Designing a nanobody against bacterial peptide deformylase

The nanobody covers a mixed surface on bacterial peptide deformylase: an acidic stretch of strand and loop, a neighbouring patch of valine and histidine side chains, and a pocket bordered by loops, a strand and a helix. All structures and changes in binding described here are predicted by computation, not measured.

Target sequence: MAILPIRIWGDPVLTRRATAVDRITAEERKLISDMMDTMKAADGAGLAAPQVGVSKRIFVFRRGEELLALINPKITKREGGRKVGNEGCLSIPGVQGKVARHVRVVITGRNEKGKVVEYECEDGDEQGRAATCVQHELDHLDGVLYLDKLVPDTLVWVIEALDEDGEETVVLEETTAEEVKEAYKQRRLPPNVHIPDTLRERIERPESQAARKPIKPKAVKVKA

Starting nanobody: QVQLQESGGGLVQPGGSLRLSCSASGSDFSLYTMGWYRQALGKQRELVANISSDGSTKYIDSVKGRFTISRDNAKNMVYLQMNSLKPEDTAVYFCNARRISTGFYVRLLNYWGQGTQVTVSS

Residues are numbered sequentially along each chain, not by an antibody scheme. At the start, the binder's CDR3 loop makes most of the contacts, while CDR2 meets target Gly166 and Glu167. Each variant is built on the parent, meaning the best design so far, and compared with it.

1. Note that G103W is expected to weaken the complex with the target. In the parent, CDR3 residue Gly103 makes a backbone-to-backbone hydrogen bond with target Asp43. Tryptophan rests against target Ala45 and Arg62 but gives up that bond. Binder Thr102 also trades a hydrogen bond to target His194 for one to Asp43. The bulky ring probably disturbs the loop more than its packing repays, and the starting design remains the parent.

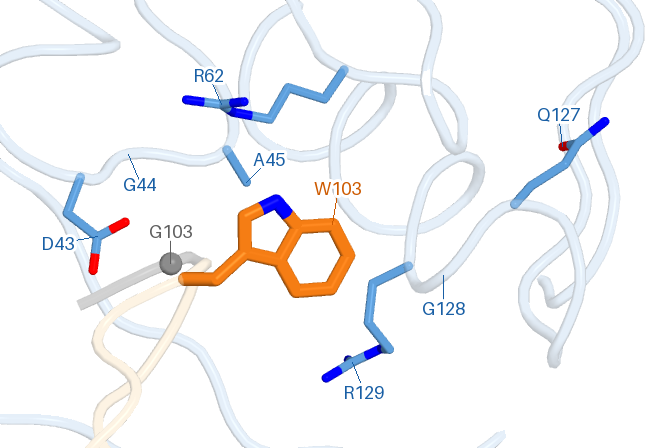
G103W is shown with the old residue in gray, the new side chain in orange, and target residues including Asp43, Ala45 and Arg62 in blue. The close-ups each come from a single predicted structure, whose polar contacts are dashed; the discussion ignores those that don't recur across predictions.

2. Introduce F104I+V106T and what you get is an improvement in predicted binding. In CDR3, Ile104 keeps phenylalanine's backbone hydrogen bond with target Gly88 and its packing against Ala45, Glu87, Arg129 and Cys133, though it no longer reaches Thr132 or His136. Binder Thr106, similar in shape to valine, preserves the backbone bond to target Gln96 and the contact with Val158 and His194. No new contact explains the gain, and neither replacement can be credited separately. Both are carried forward.

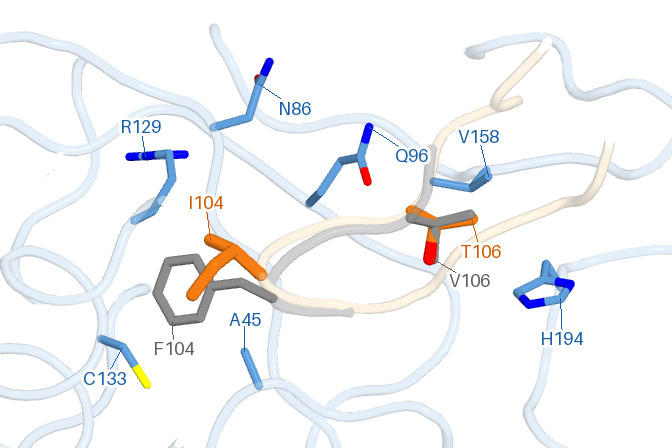
F104I+V106T is shown with target Ala45, Gln96, Arg129, Cys133, Val158 and His194.

3. The modelled interaction between the target and the K58R+G103E variant is essentially unaffected. In CDR2, Arg58 keeps lysine's salt bridge with target Glu167 and adds a hydrogen bond to the Asp165 backbone. Binder Glu103 retains the backbone bond with target Asp43, touches Ala45 and forms a salt bridge with Arg62, but it also brings its negative charge close to that of Asp43. Attraction and repulsion may roughly cancel. The parent is kept.

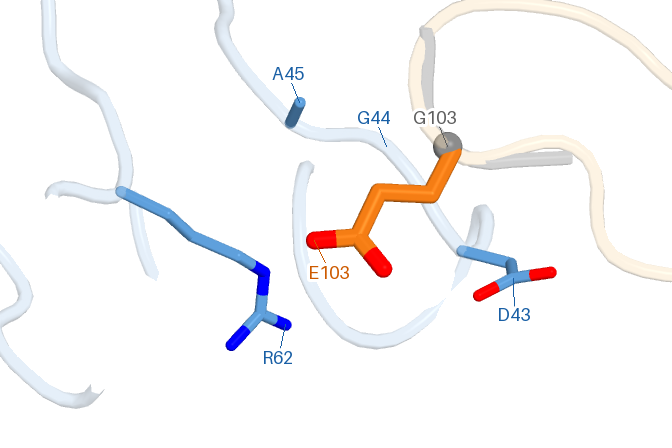
G103E is shown beside target Asp43, Gly44, Ala45 and Arg62.

4. K58E+T106N seems to diminish predicted affinity sharply. No reliable bound arrangement emerges, so we must reason from the parent. Glutamate at binder position 58 would face target Glu167, turning a salt bridge into a repulsion. Asparagine at 106 is more polar than threonine and may fit poorly against target Val158 and His194. Either could be responsible, and both are dropped.

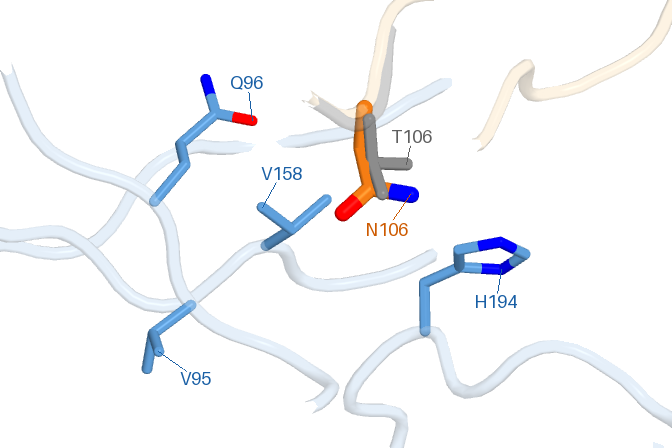
T106N is shown with target Val95, Gln96, Val158 and His194.

5. The thing to know about K58R alone is that it leaves the computed interaction about where it was. Arginine preserves the salt bridge with target Glu167, bonds to the Asp165 backbone and lies against Gly166, while binder Ile104 loses touch with target Ala45. Either positive side chain appears to serve here, and added contacts need not mean a better design. The parent retains Lys58.

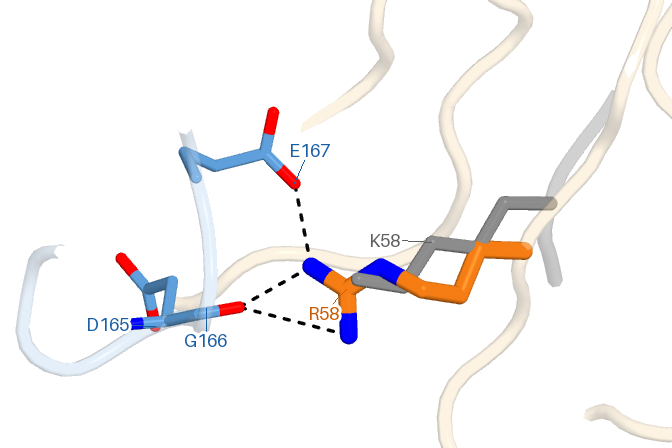
K58R is shown beside target Asp165, Gly166 and Glu167.

6. Summary for S27G+Y105I: a large predicted setback. In the parent, CDR1 residue Ser27 hydrogen-bonds to target Glu65, and CDR3 residue Tyr105 lies against target Asn86, Glu87 and Gln96. The variant cannot be placed on the target with confidence. Glycine removes a hydroxyl and isoleucine removes a broad, flat ring, but their costs cannot be separated. Neither is kept.

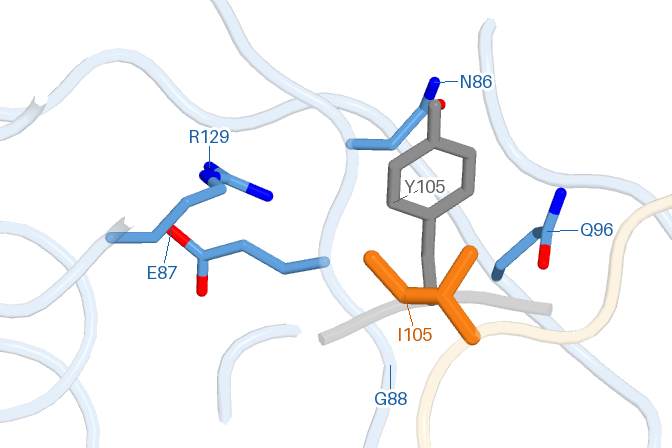
Y105I is shown with target Asn86, Glu87, Gly88, Gln96 and Arg129.

7. Note that K58H+I100W is expected to weaken the complex greatly. There is no dependable structure to inspect. Histidine is shorter than lysine and mostly uncharged, so it would probably forfeit the salt bridge with target Glu167. In CDR3, tryptophan may crowd the place where Ile100 meets target Val170 and His194. The parent stands.

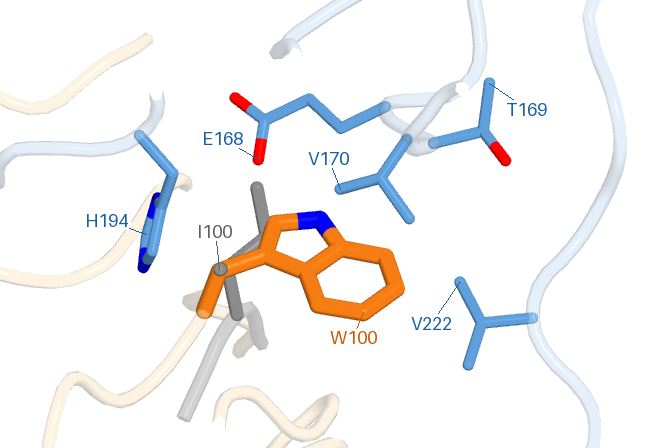
I100W is shown with target Glu168, Thr169, Val170 and His194.

8. Introduce R98Y+T102W and what you get is a steep decline in predicted binding. The parent's Arg98, in CDR3, forms a salt bridge with target Asp163, leans on Glu167 and bonds to the Glu168 backbone. Binder Thr102 sits against target Asp43 and bonds to it through its own backbone. Lost charge at 98 and added bulk at 102 are both plausible causes, but the variant yields no trustworthy complex to check. It is set aside.

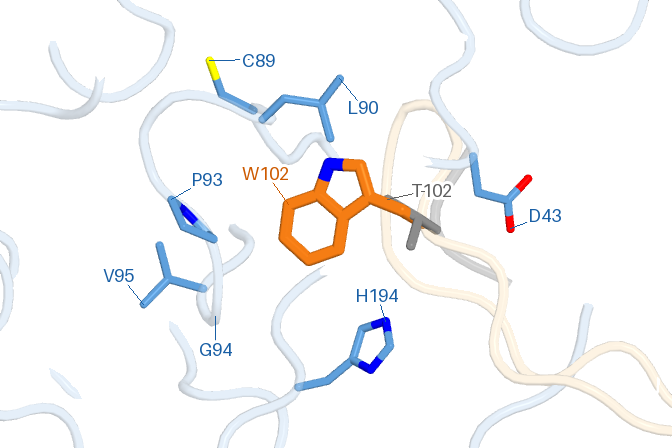
T102W is shown with target residues including Asp43, Leu90 and His194.

9. The modelled interaction between the target and the Y105L+L108F variant suffers badly. Its binding geometry is unresolved. Leucine removes the binder's ring from target Asn86, Glu87 and Gln96, while phenylalanine enlarges a CDR3 residue that only grazes target Glu168, Thr169 and Val170. This pair alone cannot tell us which matters more, and the parent is unchanged.

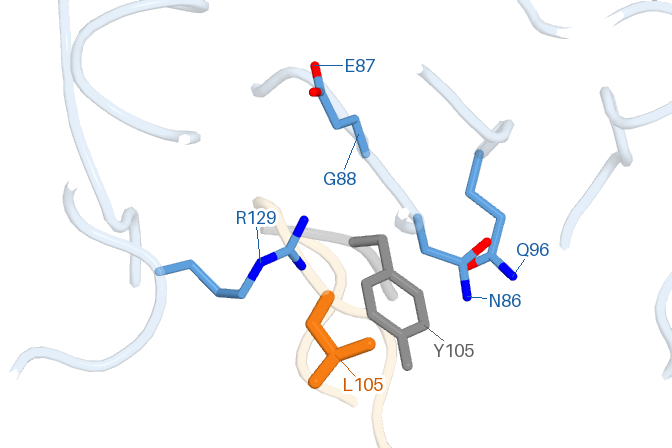
Y105L is shown with target Asn86, Glu87, Gly88, Gln96 and Arg129.

10. G103P+L108P seems to diminish computed affinity severely. Proline lacks a backbone amide hydrogen and restricts how a chain can bend. At binder position 103 it could disrupt the backbone bond with target Asp43, and at 108, where contact is slight, it could distort CDR3. With no convincing bound structure, these remain inferences. Neither proline is retained.

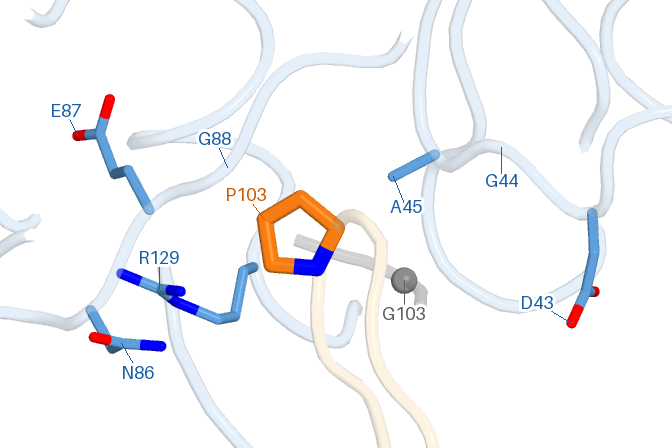
G103P is shown with target residues including Asp43, Gly44 and Ala45.

11. The thing to know about T106L is that it greatly weakens the predicted interaction. Binder Thr106 fits against target Val158 and His194 while its backbone bonds to Gln96, whereas the leucine variant finds no reliable placement. Valine and threonine are both small and branch at the first side-chain carbon. Leucine is longer and branches farther out, so the site probably needs the compact shape. Thr106 stays.

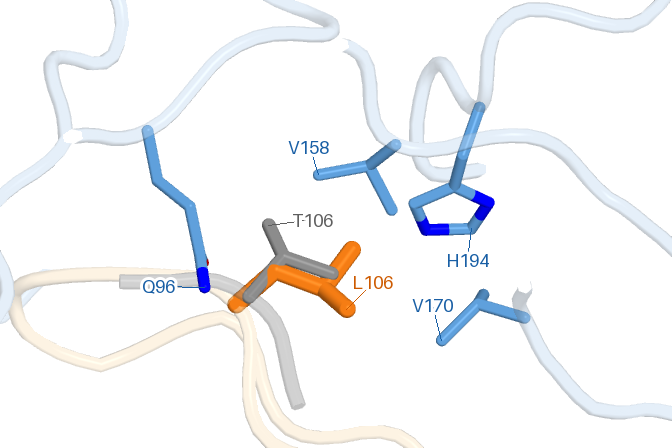
T106L is shown with target Gln96, Val158, Val170 and His194.

12. Summary for I100Y: a major setback in predicted binding. The parent's Ile100 nestles against target Val170 and His194, and with tyrosine the complex is no longer well defined. A large aromatic ring apparently suits this spot poorly, which would also fit the tryptophan result in variant 7. Ile100 stays.

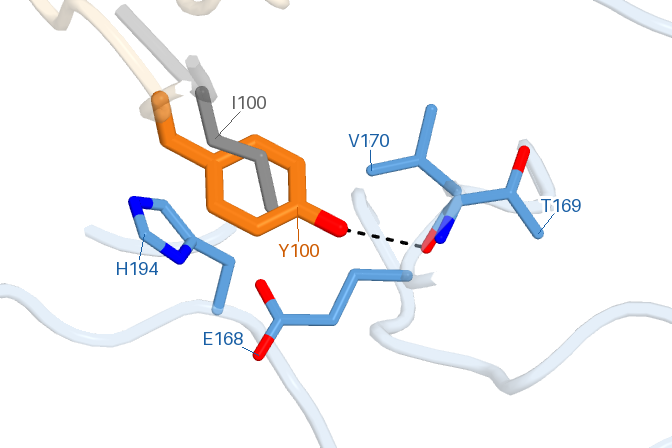
I100Y is shown with target Glu168, Thr169, Val170 and His194.

13. Note that Y105L by itself is expected to weaken the complex greatly. Leucine still touches target Asn86, Glu87 and Gln96, but the nanobody shifts. Binder Arg99 loses its salt bridge with target Asp43, binder Thr102 swaps its backbone bond to Asp43 for a side-chain one, and binder Ile104 packs against target Gly88 in place of Arg129. The tyrosine ring probably helps position the whole loop. Its loss could suffice to explain variant 9, and the parent keeps Tyr105.

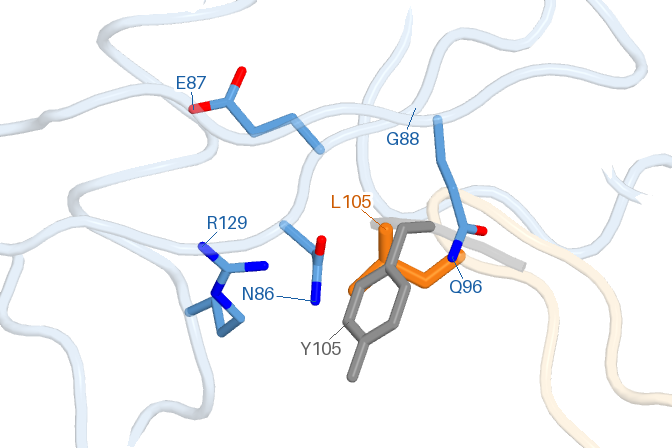
Y105L is shown beside target Asn86, Glu87, Gly88, Gln96 and Arg129.

14. Introduce N50S and what you get is better predicted binding. This CDR2 position hydrogen-bonds to target Glu167 as either asparagine or serine. The gains appear elsewhere: binder framework residue Leu47 now contacts target Glu167, and binder Leu108 settles against target Thr169. The shorter side chain may let the surfaces approach more closely while keeping the bond. This variant becomes the parent.

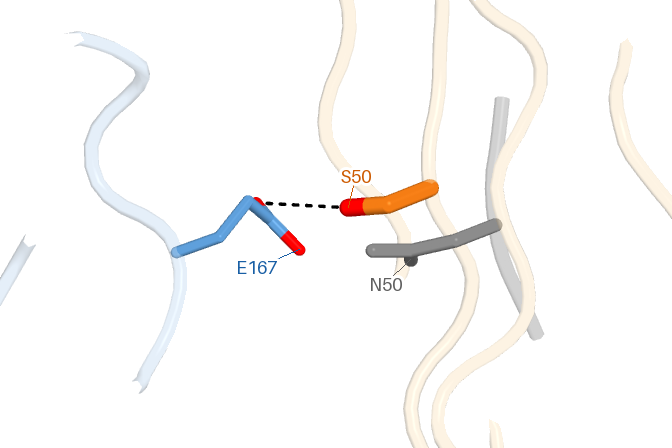
N50S is shown beside target Glu167.

15. The computed interaction between the target and the R98T variant suffers. Binder Arg98 engages target Asp163, Glu167 and the Glu168 backbone, whereas threonine makes no lasting contact. Short and neutral, it presumably lacks both the reach and the charge for this acidic stretch. The parent keeps Arg98.

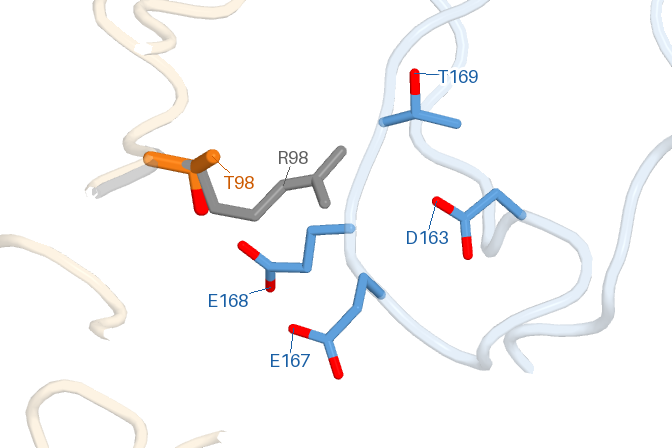
R98T is shown with target Asp163, Glu167, Glu168 and Thr169.

16. I100P+S101R seems to diminish predicted affinity drastically. In the current parent, Ile100 contacts target Glu160, Val170 and His194, while its CDR3 neighbour Ser101 only brushes target Asp43. Arginine near an aspartate might look attractive, but it may not fit, and proline may both reduce packing and bend the loop. No credible complex is available to settle the cause, and neither replacement is kept.

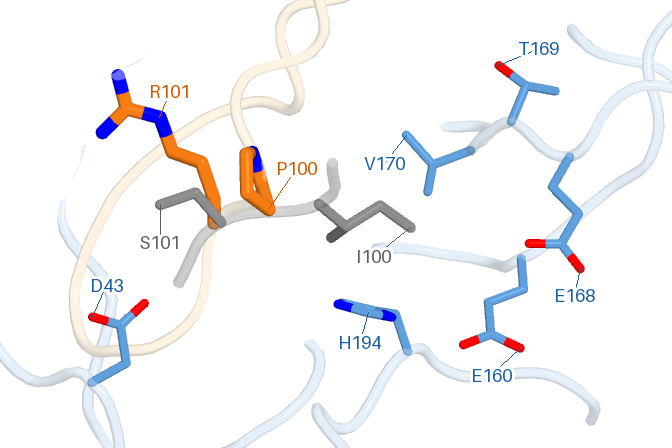
I100P+S101R is shown with target residues including Asp43, Glu160, Val170 and His194.

17. The thing to know about T33K+K58R is that it strengthens the predicted interaction. In CDR1, Thr33 hardly reaches target Glu167, whereas Lys33 lies along it and forms salt bridges with Glu167 and Glu168. Binder Arg58 keeps lysine's bonds to target Glu167 and the Gly166 backbone, adding packing against Gly166 and a hydrogen bond to the Asp165 backbone. Since K58R alone is neutral on an earlier parent, Lys33 is the likelier source of the gain, although the two may cooperate. Both are carried forward.

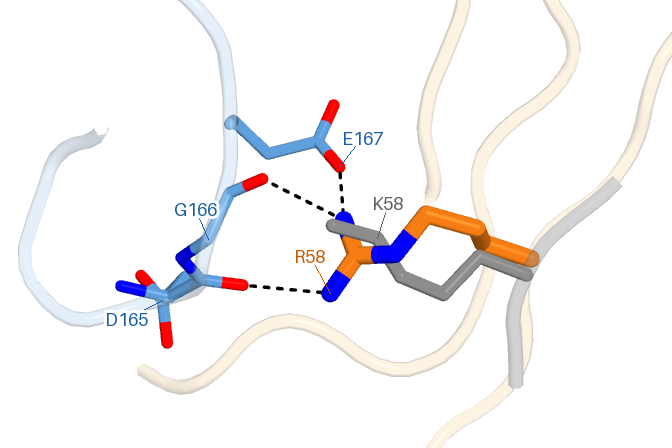
K58R is shown with target Asp165, Gly166 and Glu167.

The best design overall is variant 17, which carries T33K+N50S+K58R+F104I+V106T. It is predicted to bind far better than the starting nanobody, and its interface is modelled with confidence.

Final nanobody: QVQLQESGGGLVQPGGSLRLSCSASGSDFSLYKMGWYRQALGKQRELVASISSDGSTRYIDSVKGRFTISRDNAKNMVYLQMNSLKPEDTAVYFCNARRISTGIYTRLLNYWGQGTQVTVSS

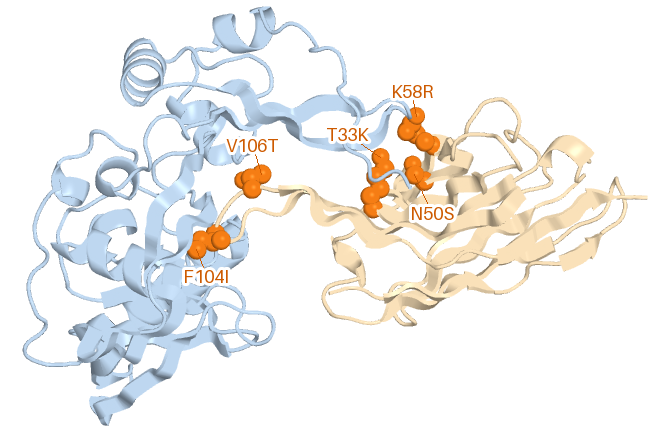
The whole final complex is shown with the target in pale blue, the binder in pale orange, and side chains that differ from the start as orange spheres.

What does this target want from a binder? Along its acidic stretch from Asp163 to Glu168, the predictions favor long, positive binder side chains: lysine at 33, lysine or arginine at 58, and arginine at 98. Among them, a small hydrogen-bonding serine at 50 does better than asparagine.

Across the rest of CDR3, the predictions mainly favor a close fit. Binder Ile100 suits target Val170 and His194, and binder Tyr105 supplies a ring against target Asn86, Glu87 and Gln96. The binder's Ile104, in the pocket by target Ala45, Arg129 and Cys133, and its compact Thr106, by target Val158, are favored as a pair. Binder Arg99 pairs with target Asp43, while the binder backbone at 102, 103, 104 and 106 bonds to target Asp43, Gly88 and Gln96.

The predictions argue against large aromatics at binder positions 100 and 103, leucine at 105 or 106, and a short neutral residue at 98. Prolines in CDR3, tryptophan at 102 and loss of the positive charge at 58 also look unfavorable, though that evidence comes only from paired replacements.